The target, an AsnC family transcriptional regulator from Alphaproteobacteria: MDSTALDKNDRAILRALQQDGRATITALALELNMSESACRRRIEKLERDKVITAYSCEIDPQKLGLTINVFVSISLNAQTDKDLTSFERTIKSQPEILECWLMTGQDDYLLRVVARDIEDLERIHREVLTKLPNVSRINTAIAMRAVSRGKSVHI

The starting design, a 64-residue minibinder: MKVKVKVINGEVSEEFLEYAQSFTQSFFKLNGKYLTEKDEESISAIFRLHLGHDSDAEFEFEYQ

Co-folded model of the target and the binder:
């Protein structure tokens, strides 16, 4: 039997945790009609196999005064493996950069950045983005409002 | 109400001006208020970085 396959009980656990990441083993086991030991064992396997990659909370950036959400497209001067590795290493150390994706198409990377205001966004451009190695072009687009976000994969 | 971006020093492509216009209008709508001189300076600085750190382009913001 393929030990990496997800069965109905695994999927039910994942769905319940998507709805309430603070659910206790006791509550999950009761809801899903299984023993606590079986529930715990399944969750531990899902974690070990990286099906569950992390637990975290969602925070509203506006409540922290981060009112501007932007997506930044970046092109590099060169796209050798060394150039990409250097850029990506630097990106990972920048706390202002919340997400970074290697893209197909005209630009190489798409970043997500949040800022307190337009002056703070200017600072991030000047102090963070221009210091990324090999950058040839930066294009910043303001996300006016979130229409939908925070959705998890459909299980 | 709309805010228009004009280049008053330097040369920029039509493509950049369209981008600058869209960026400024989006910020204006998000901000809900007339841009202050400080807002305009910050936006202009961002635009110069997009054009290249040596750019001396200057911009004017008008309301319609």
């Amino acid at each position: 039997m393929d030990s990496t396959a997800l069965d109905k009980n695994d999927r039910a656990i994942l769905r319940a945790l998507q709805q309430d990441g603070r659910a206790t083993i006791t509550a999950l086991a009761l809801e899903l009609n299984m023993s606590e030991s079986a529930c715990r064992r399944r969750i531990e396997k899902l974690e070990r196999d990286k099906v569950i990659t992390a637990y975290s909370c969602e925070i509203d950036p506006q409540k922290l005064g981060l009112t501007i959400n932007v997506f930044v497209s970046i092109s590099l001067n060169a796209q050798t493996d060394k150039d990409l590795t250097s850029f990506e290493r630097t990106i990972k150390s920048q706390p202002e950069i919340l997400e970074c994706w290697l893209m197909t198409g005209q630009d190489d990377y798409l970043l997500r950045v949040v800022a307190r205001d337009i002056e703070d966004l200017e600072r991030i451009h000047r102090e963070v983005l221009t210091k990324l190695p090999n950058v040839s072009r930066i294009n910043t687009a303001i996300a006016m409002r979130a229409v939908s976000r925070g959705k998890s994969v459909h299980i | 109400m709309k805010v228009k971006v004009k280049v008053i020093n330097g040369e920029v492509s039509e493509e950049f001006l369209e981008y600058a216009q869209s960026f400024t209008q989006s910020f204006f709508k998000l901000n809900g208020k007339y841009l202050t001189e400080k807002d305009e300076e910050s936006i202009s600085a961002i635009f110069r970085l997009h054009l290249g750190h040596d750019s001396d382009a200057e911009f004017e913001f008008e309301y319609q």

The site had a helical side, carrying target residues Ile118, Glu119, Leu121, Glu122, His125, Arg126 and Thr130, and a strand side, carrying Thr67, Ile68, Ile138, Asn139, Thr140 and Ile142, with Met144 in a loop. The binder met it with two helices. The first presented Tyr19, Phe23, Ser26, Phe27 and Lys29, mostly to the strands and loop. The second ran along the helical side with Lys38, Asp39, Ser42, Ile43, Ala45, Ile46 and Leu49, and reached the strand backbone through His50.

Every structure and every effect on binding described here was computed, not measured. All mutations were in the binder, and residues numbered above 64 belong to the target.

## Variant 1: F16D+F27Y

The binder bearing F16D+F27Y was predicted to engage the target more tightly than the starting design. Phe16, in the first helix, had made no stable contact, whereas Asp16 formed a salt bridge with target Arg137. Tyr27 kept the phenylalanine's contacts with Ile68, Ile118 and Ile142. The new charge pair was a plausible cause, although neither mutation was tested alone. This variant became the current lead.

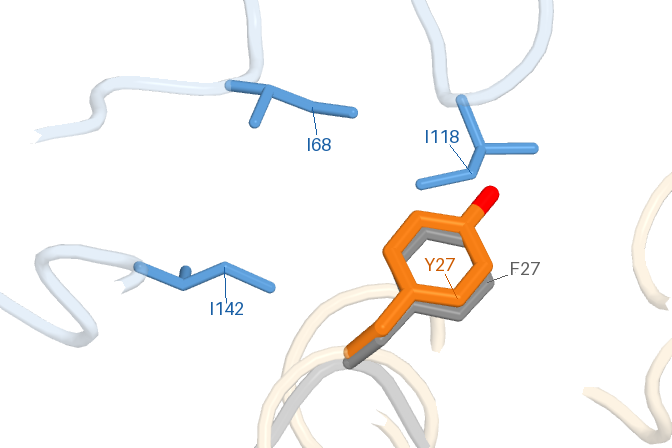
F27Y beside target Ile68, Ile118 and Ile142, with the old side chain gray, the new one orange and target residues blue. Dashes in these pictures mark polar contacts in a single prediction; some don't hold up in repeat predictions, and the text doesn't count them.

## Variant 2: S26N+L30Y+K38Y

S26N+L30Y+K38Y strongly disfavored predicted binding, and no reliable complex emerged. In the current lead, Ser26 lay against target Ile142 and Met144, Leu30 grazed the same region, and Lys38 formed a salt bridge with Glu119. Crowding by larger side chains or loss of that charge pair could have been responsible.

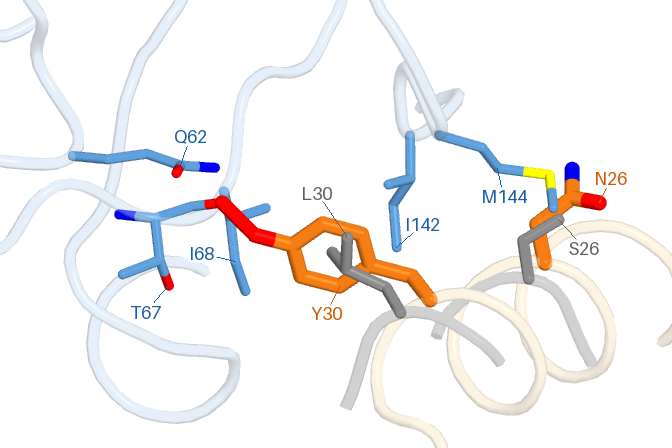
L30Y and S26N near target Thr67, Ile68, Ile142 and Met144.

## Variant 3: F23D+S26N+D39T

F23D+S26N+D39T produced far weaker modelled binding, with the binder's placement left uncertain. Phe23 had rested on target Ile118, Thr140 and Ile142, and Asp39 on Ile118. Burying a carboxylate among nonpolar groups is costly, which made F23D the natural suspect, though the other mutations were not cleared.

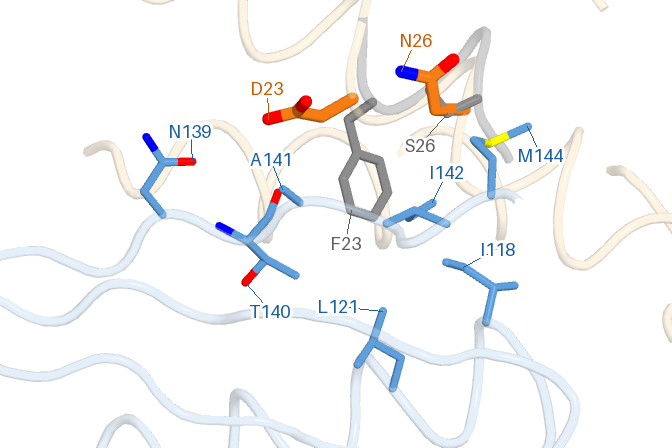
F23D and S26N, laid onto the earlier design's pose, near target Ile118, Thr140, Ile142 and Met144.

## Variant 4: F23Y+Y27F

For F23Y+Y27F, the computed result was a large loss relative to the current lead, without a dependable pose. Both rings had contacted target Ile118 and Ile142. Since Y27F merely restored the starting residue, suspicion fell on Tyr23, whose hydroxyl may have found neither room nor a partner.

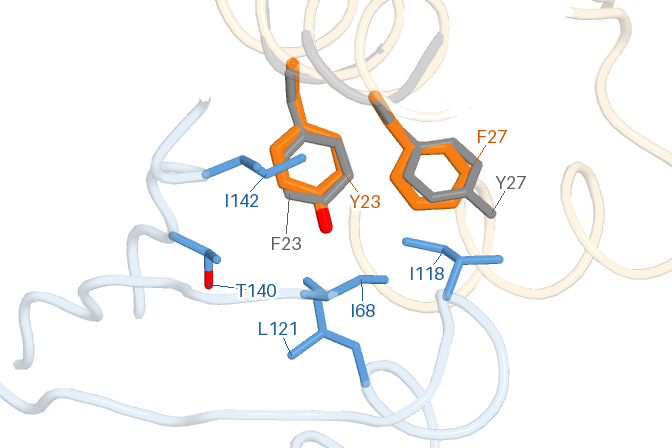
F23Y and Y27F among target Ile68, Ile118, Leu121, Thr140 and Ile142.

## Variant 5: S26D

The S26D binder was predicted to engage the target about as tightly as the current lead. Ser26 had touched target Ile142 and Met144, while Asp26 touched only Met144. The position apparently lay near enough to solvent to tolerate a charge. The mutation was not adopted.

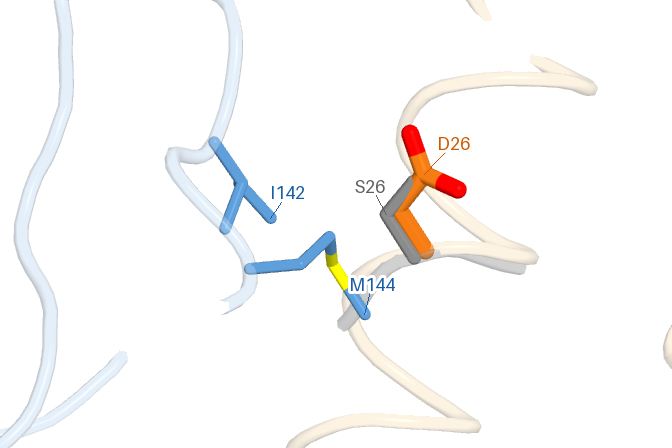
S26D beside target Ile142 and Met144.

## Variant 6: F23M+K38A+I46T

F23M+K38A+I46T greatly disfavored binding in the prediction, which gave no trustworthy arrangement of the chains. Ile46, in the second helix, had nestled among target Ile118, Leu121, Glu122 and His125. Threonine made that position smaller and more polar, while the aromatic ring at 23 and the Lys38 salt bridge were also removed. Their separate costs remained unknown.

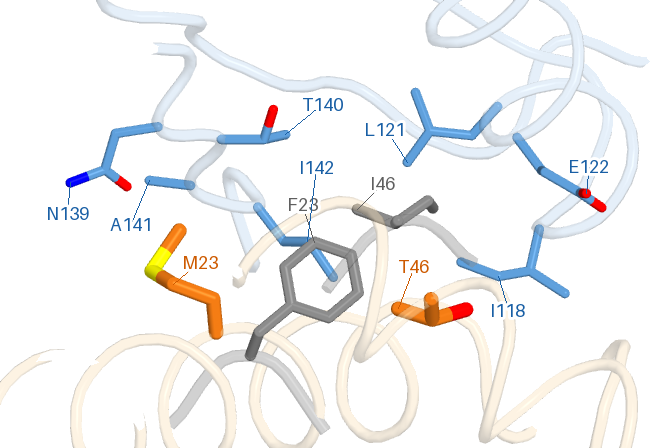
I46T and F23M, laid onto the earlier design's pose, near target Ile118, Leu121, Glu122, Thr140 and Ile142.

## Variant 7: I46M

I46M left predicted binding essentially unaltered. Met46 retained target Leu121, Glu122 and His125 but gave up Ile118. Elsewhere, binder Leu49 gained contact with Arg126, and Ser26 lost Met144. A flexible hydrophobic side chain of similar volume seemed an adequate substitute, but the current lead kept isoleucine.

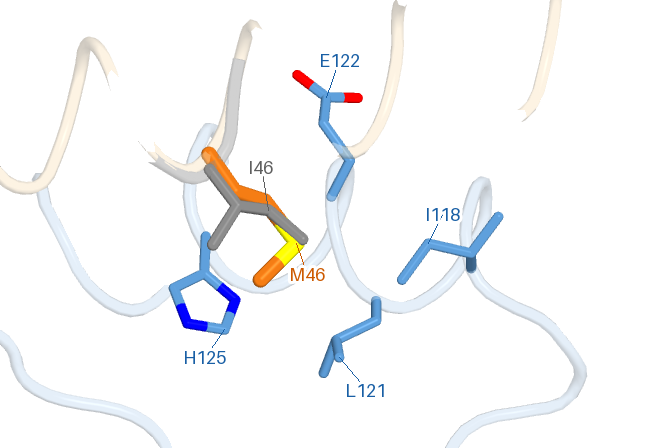
I46M among target Ile118, Leu121, Glu122 and His125.

## Variant 8: Y27I+I46M

Y27I+I46M gave a computed loss relative to the current lead. Ile27 still met target Ile118 and Ile142 but no longer reached Ile68. Met46 again lacked Ile118, and Phe23 now lost it too. Because I46M alone had been neutral, the loss pointed to Y27I, alone or in combination, and suggested that an aromatic ring filled this space better.

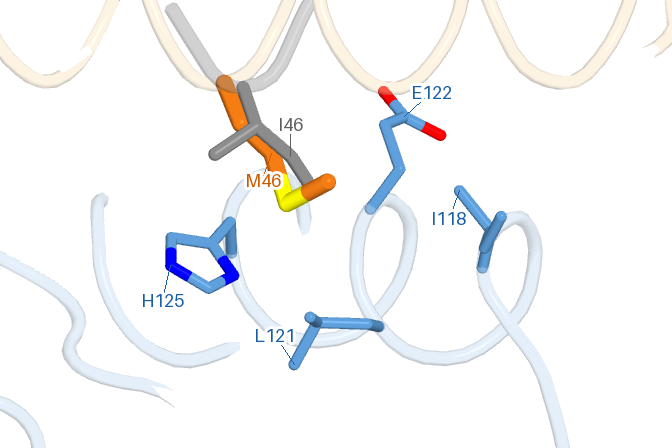
I46M, in the double mutant, beside target Ile118, Leu121, Glu122 and His125.

## Variant 9: H50E

The binder bearing H50E was expected to engage the target more tightly than the current lead. His50 had hydrogen-bonded to target Arg137 and the Ile138 backbone. Glu50 instead bonded to His125 and to both the side chain and backbone of Thr140, while lying against Ile138 and Asn139. Binder Leu49 gained Arg126, although Ser26 and Lys38 loosened their contacts with Met144 and Glu119.

A slender hydrogen-bond acceptor apparently suited this polar junction of helix and strand better than an imidazole ring. The variant became the current lead.

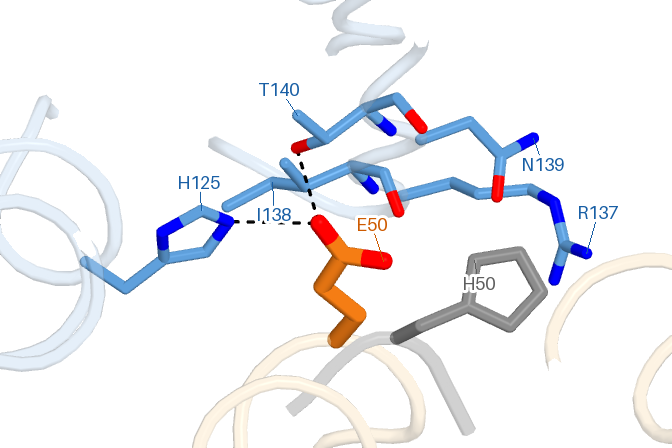
H50E among target His125, Arg137, Ile138, Asn139 and Thr140.

## Variant 10: A45E

A45E had a neutral influence on modelled binding. Like alanine, Glu45 rested against target Glu122, but it brought two negative charges close together. Solvent exposure may have softened the repulsion. Ala45 was retained.

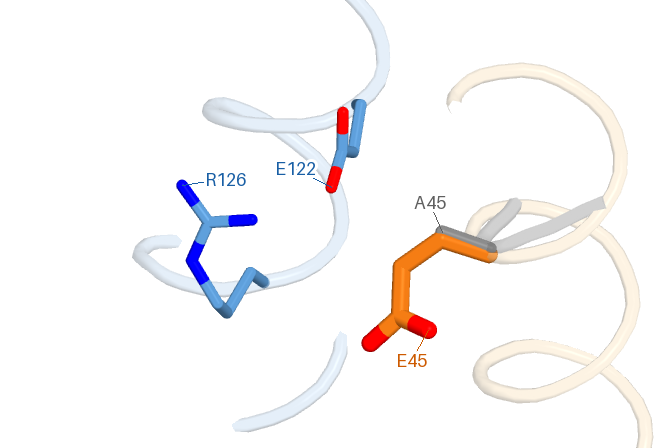
A45E near target Glu122 and Arg126.

## Variant 11: L30F+K38L

The prediction for L30F+K38L was much weaker binding, with no well-defined complex. Leu30 had only brushed target Thr67, Ile68, Ile142 and Met144, and Lys38 had only brushed Glu119, so the old contacts did little to explain the loss. As in variant 2, a ring at 30 came together with removal of Lys38, leaving the two effects entangled.

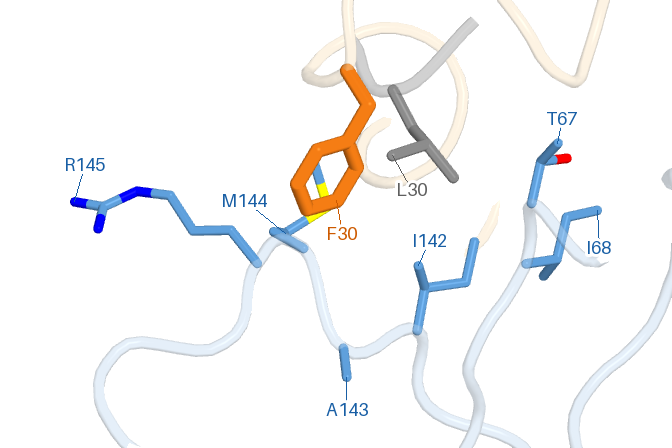
L30F, laid onto the earlier design's pose, near target Thr67, Ile68, Ile142 and Met144.

## Variant 12: S26D

S26D, now examined alongside Glu50, gave computed parity with the current lead. Ser26 had touched only target Ile142, whereas Asp26 reached Met144 as well, as did binder Leu30. The added peripheral contact brought no evident benefit, and the mutation was not kept.

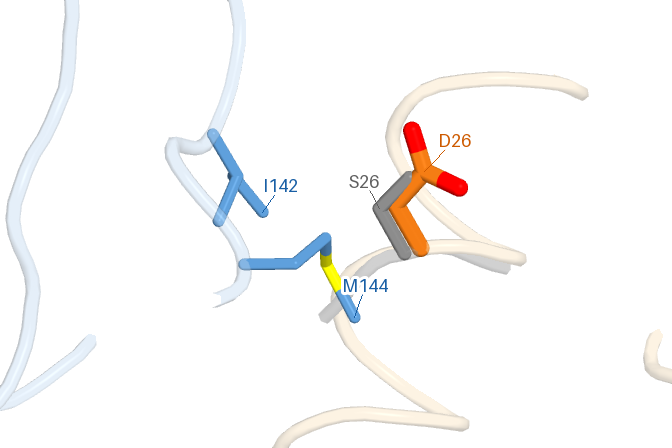
S26D, in the Glu50 background, beside target Ile142 and Met144.

## Variant 13: I46Y

The I46Y binder was predicted to engage the target far less tightly than the current lead, and could not be placed reliably. This single mutation isolated the importance of position 46. The space bounded by target Ile118, Leu121, Glu122 and His125 had accepted isoleucine and methionine, but was probably too confined for a rigid phenol ring.

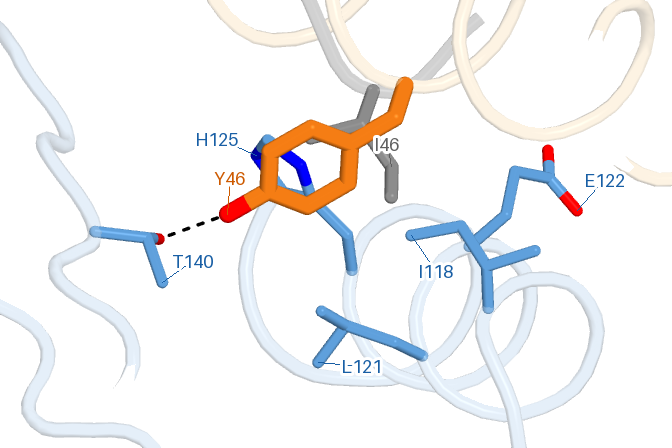
I46Y among target Ile118, Leu121, Glu122, His125 and Thr140.

## Variant 14: E50G

E50G was neutral for predicted binding. The glutamate's hydrogen bonds to target His125 and Thr140 disappeared, and Gly50 made a backbone-to-backbone hydrogen bond with Ile138. The carboxylate was thus dispensable, perhaps because glycine let the main chain approach the strand. Part of the earlier H50E gain may have come simply from removing the ring. Glu50 stayed.

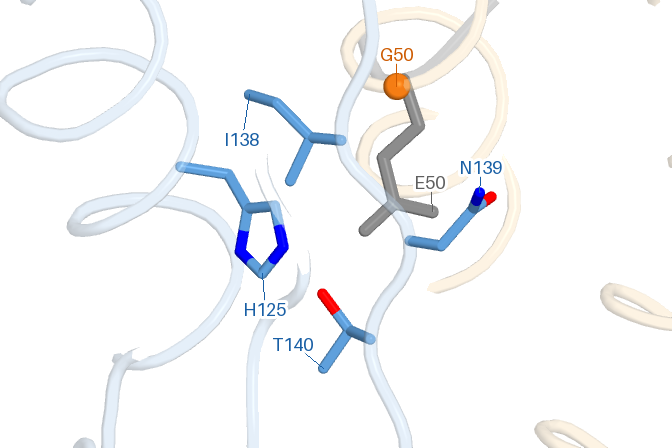
E50G beside target His125, Ile138, Asn139 and Thr140.

## Variant 15: K38E+D39N+E50A

K38E+D39N+E50A produced far weaker computed binding and no credible pose. It put a negative charge at 38, near target Glu119, neutralized Asp39 beside Ile118, and removed the Glu50 side-chain hydrogen bonds. Since glycine had been tolerated at 50, repulsion at 38 was a reasonable suspect, although alanine need not behave like glycine.

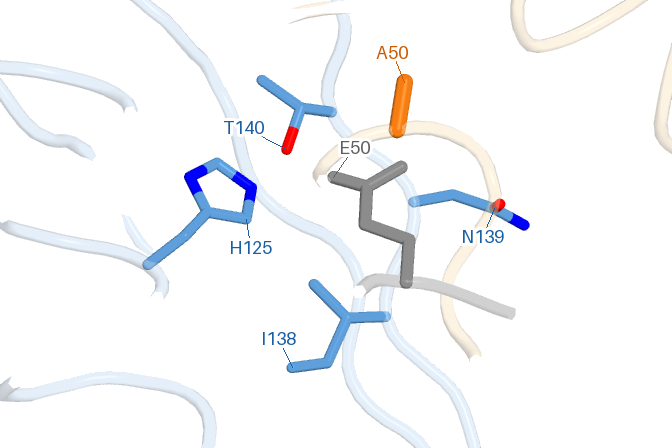
E50A, laid onto the earlier design's pose, near target His125, Ile138, Asn139 and Thr140.

## Variant 16: Q21N+S26D+D39E

Q21N+S26D+D39E gave a predicted gain over the current lead. Position 21 made no stable target contact before or after. Asp26 added Met144 to its contact with Ile142, and Glu39 lay on Ile118 as aspartate had. Binder Ser42 gained Glu119, while Tyr19 lost its packing against Thr140 and Phe23 lost Leu121.

Glutamate favors helices more than aspartate does and might have steadied the second helix, but the contacts offered no clear explanation, and S26D alone had been neutral. All three mutations passed into the current lead.

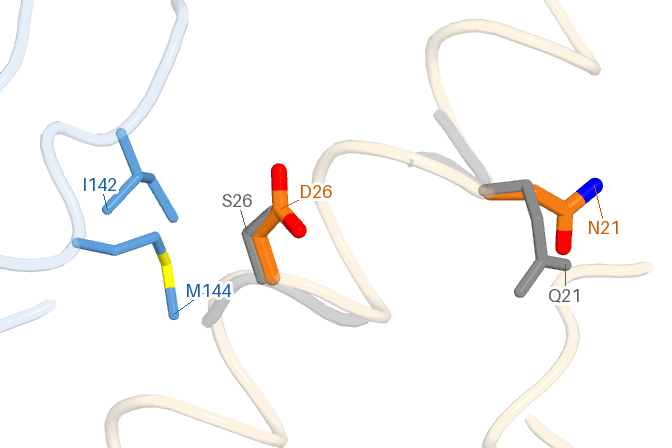
S26D and Q21N, with target Ile142 and Met144.

## Variant 17: A45E+E50F

The binder bearing A45E+E50F was modelled as engaging the target much less tightly than the current lead. Glu45 again sat near the like charge of target Glu122. Phe50 lay on Ile138, Asn139 and Thr140, but lacked the hydrogen bonds to His125 and Thr140. A45E had been neutral in an earlier lead, so a nonpolar ring at this polar junction was the likelier cause.

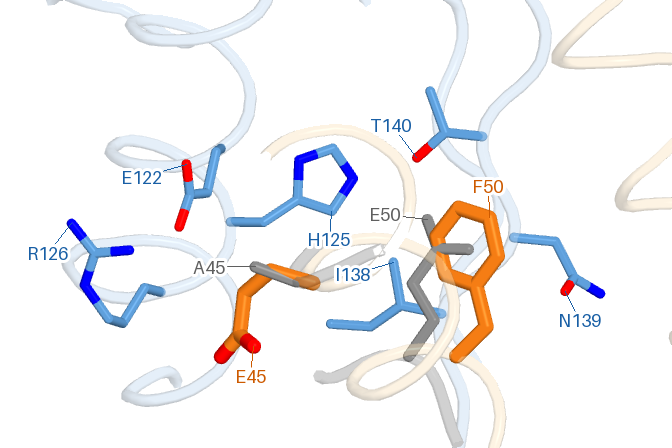
E50F and A45E near target Glu122, His125, Arg126, Ile138, Asn139 and Thr140.

## Variant 18: Y27W+E50W

Y27W+E50W strongly disfavored predicted binding. Trp27 reached target Ile68 in addition to Ile118 and Ile142, though neighboring Asp26 lost Ile142. Trp50 touched Ile138 and hydrogen-bonded to Thr140, but lost His125. Either indole may have been too bulky for the surfaces to settle together.

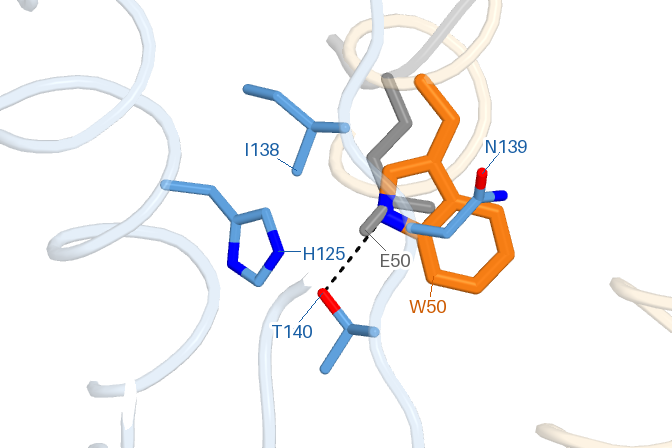
E50W beside target His125, Ile138, Asn139 and Thr140.

## Variant 19: D26E+S42D+E50H

D26E+S42D+E50H produced much weaker binding in the model. Glu26 kept its neighbors and added a hydrogen bond to the target Ile142 backbone. Ser42 had hydrogen-bonded to Glu122, whereas Asp42 confronted it with a like charge. His50 returned to Arg137 and the Ile138 backbone, reversing a previously favorable mutation. The changes at 42 and 50 were both plausible contributors.

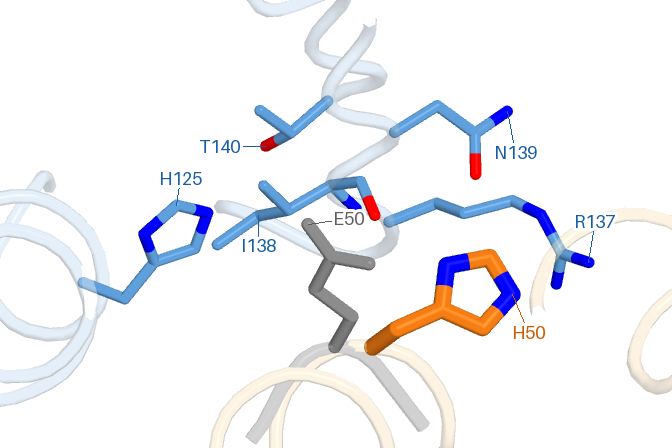
E50H among target His125, Arg137, Ile138, Asn139 and Thr140.

## The final design

The best design was variant 16, which carried F16D+Q21N+S26D+F27Y+D39E+H50E. It had a confidently modelled interface and was predicted to bind far better than the starting design.

Its sequence: MKVKVKVINGEVSEEDLEYANSFTQDYFKLNGKYLTEKEEESISAIFRLELGHDSDAEFEFEYQ

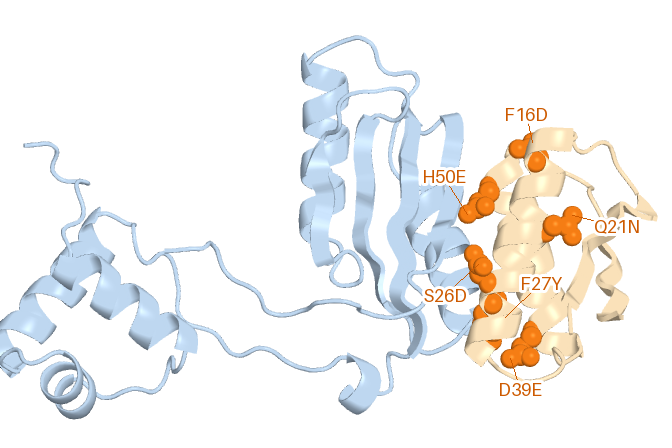
The final complex, with the target pale blue, the binder pale orange and the side chains that differ from the start as orange spheres.

## What the target wanted

The predictions favored a closely fitted hydrophobic core around target Ile118, Leu121 and Ile142, supplied by binder Phe23, Tyr27, Ile43 and Ile46. Position 46 accepted isoleucine or methionine, but not tyrosine. Position 27 did best with a single aromatic ring, and every variant that replaced Phe23 fared far worse, although each carried other mutations.

Around that core, the favored design used Tyr19 to hydrogen-bond to the Thr140 backbone, Ser42 to bond to Glu122, and Leu49 to cover His125, Arg126 and Thr130. Position 50 was best served by glutamate, bridging His125 and Thr140, or equally by glycine. Positions 26 and 45 tolerated acids. Asp16, Asn21 and Glu39 arrived in favorable combinations without individual proof, and the Asp16 salt bridge was not a steady feature of the final interface.

The clearest things to avoid, by these predictions, were bulky rings at 46 and 50. On weaker evidence from combined mutations, they also argued against a ring at 30, loss of Lys38 near target Glu119, and an acid at 42 facing Glu122.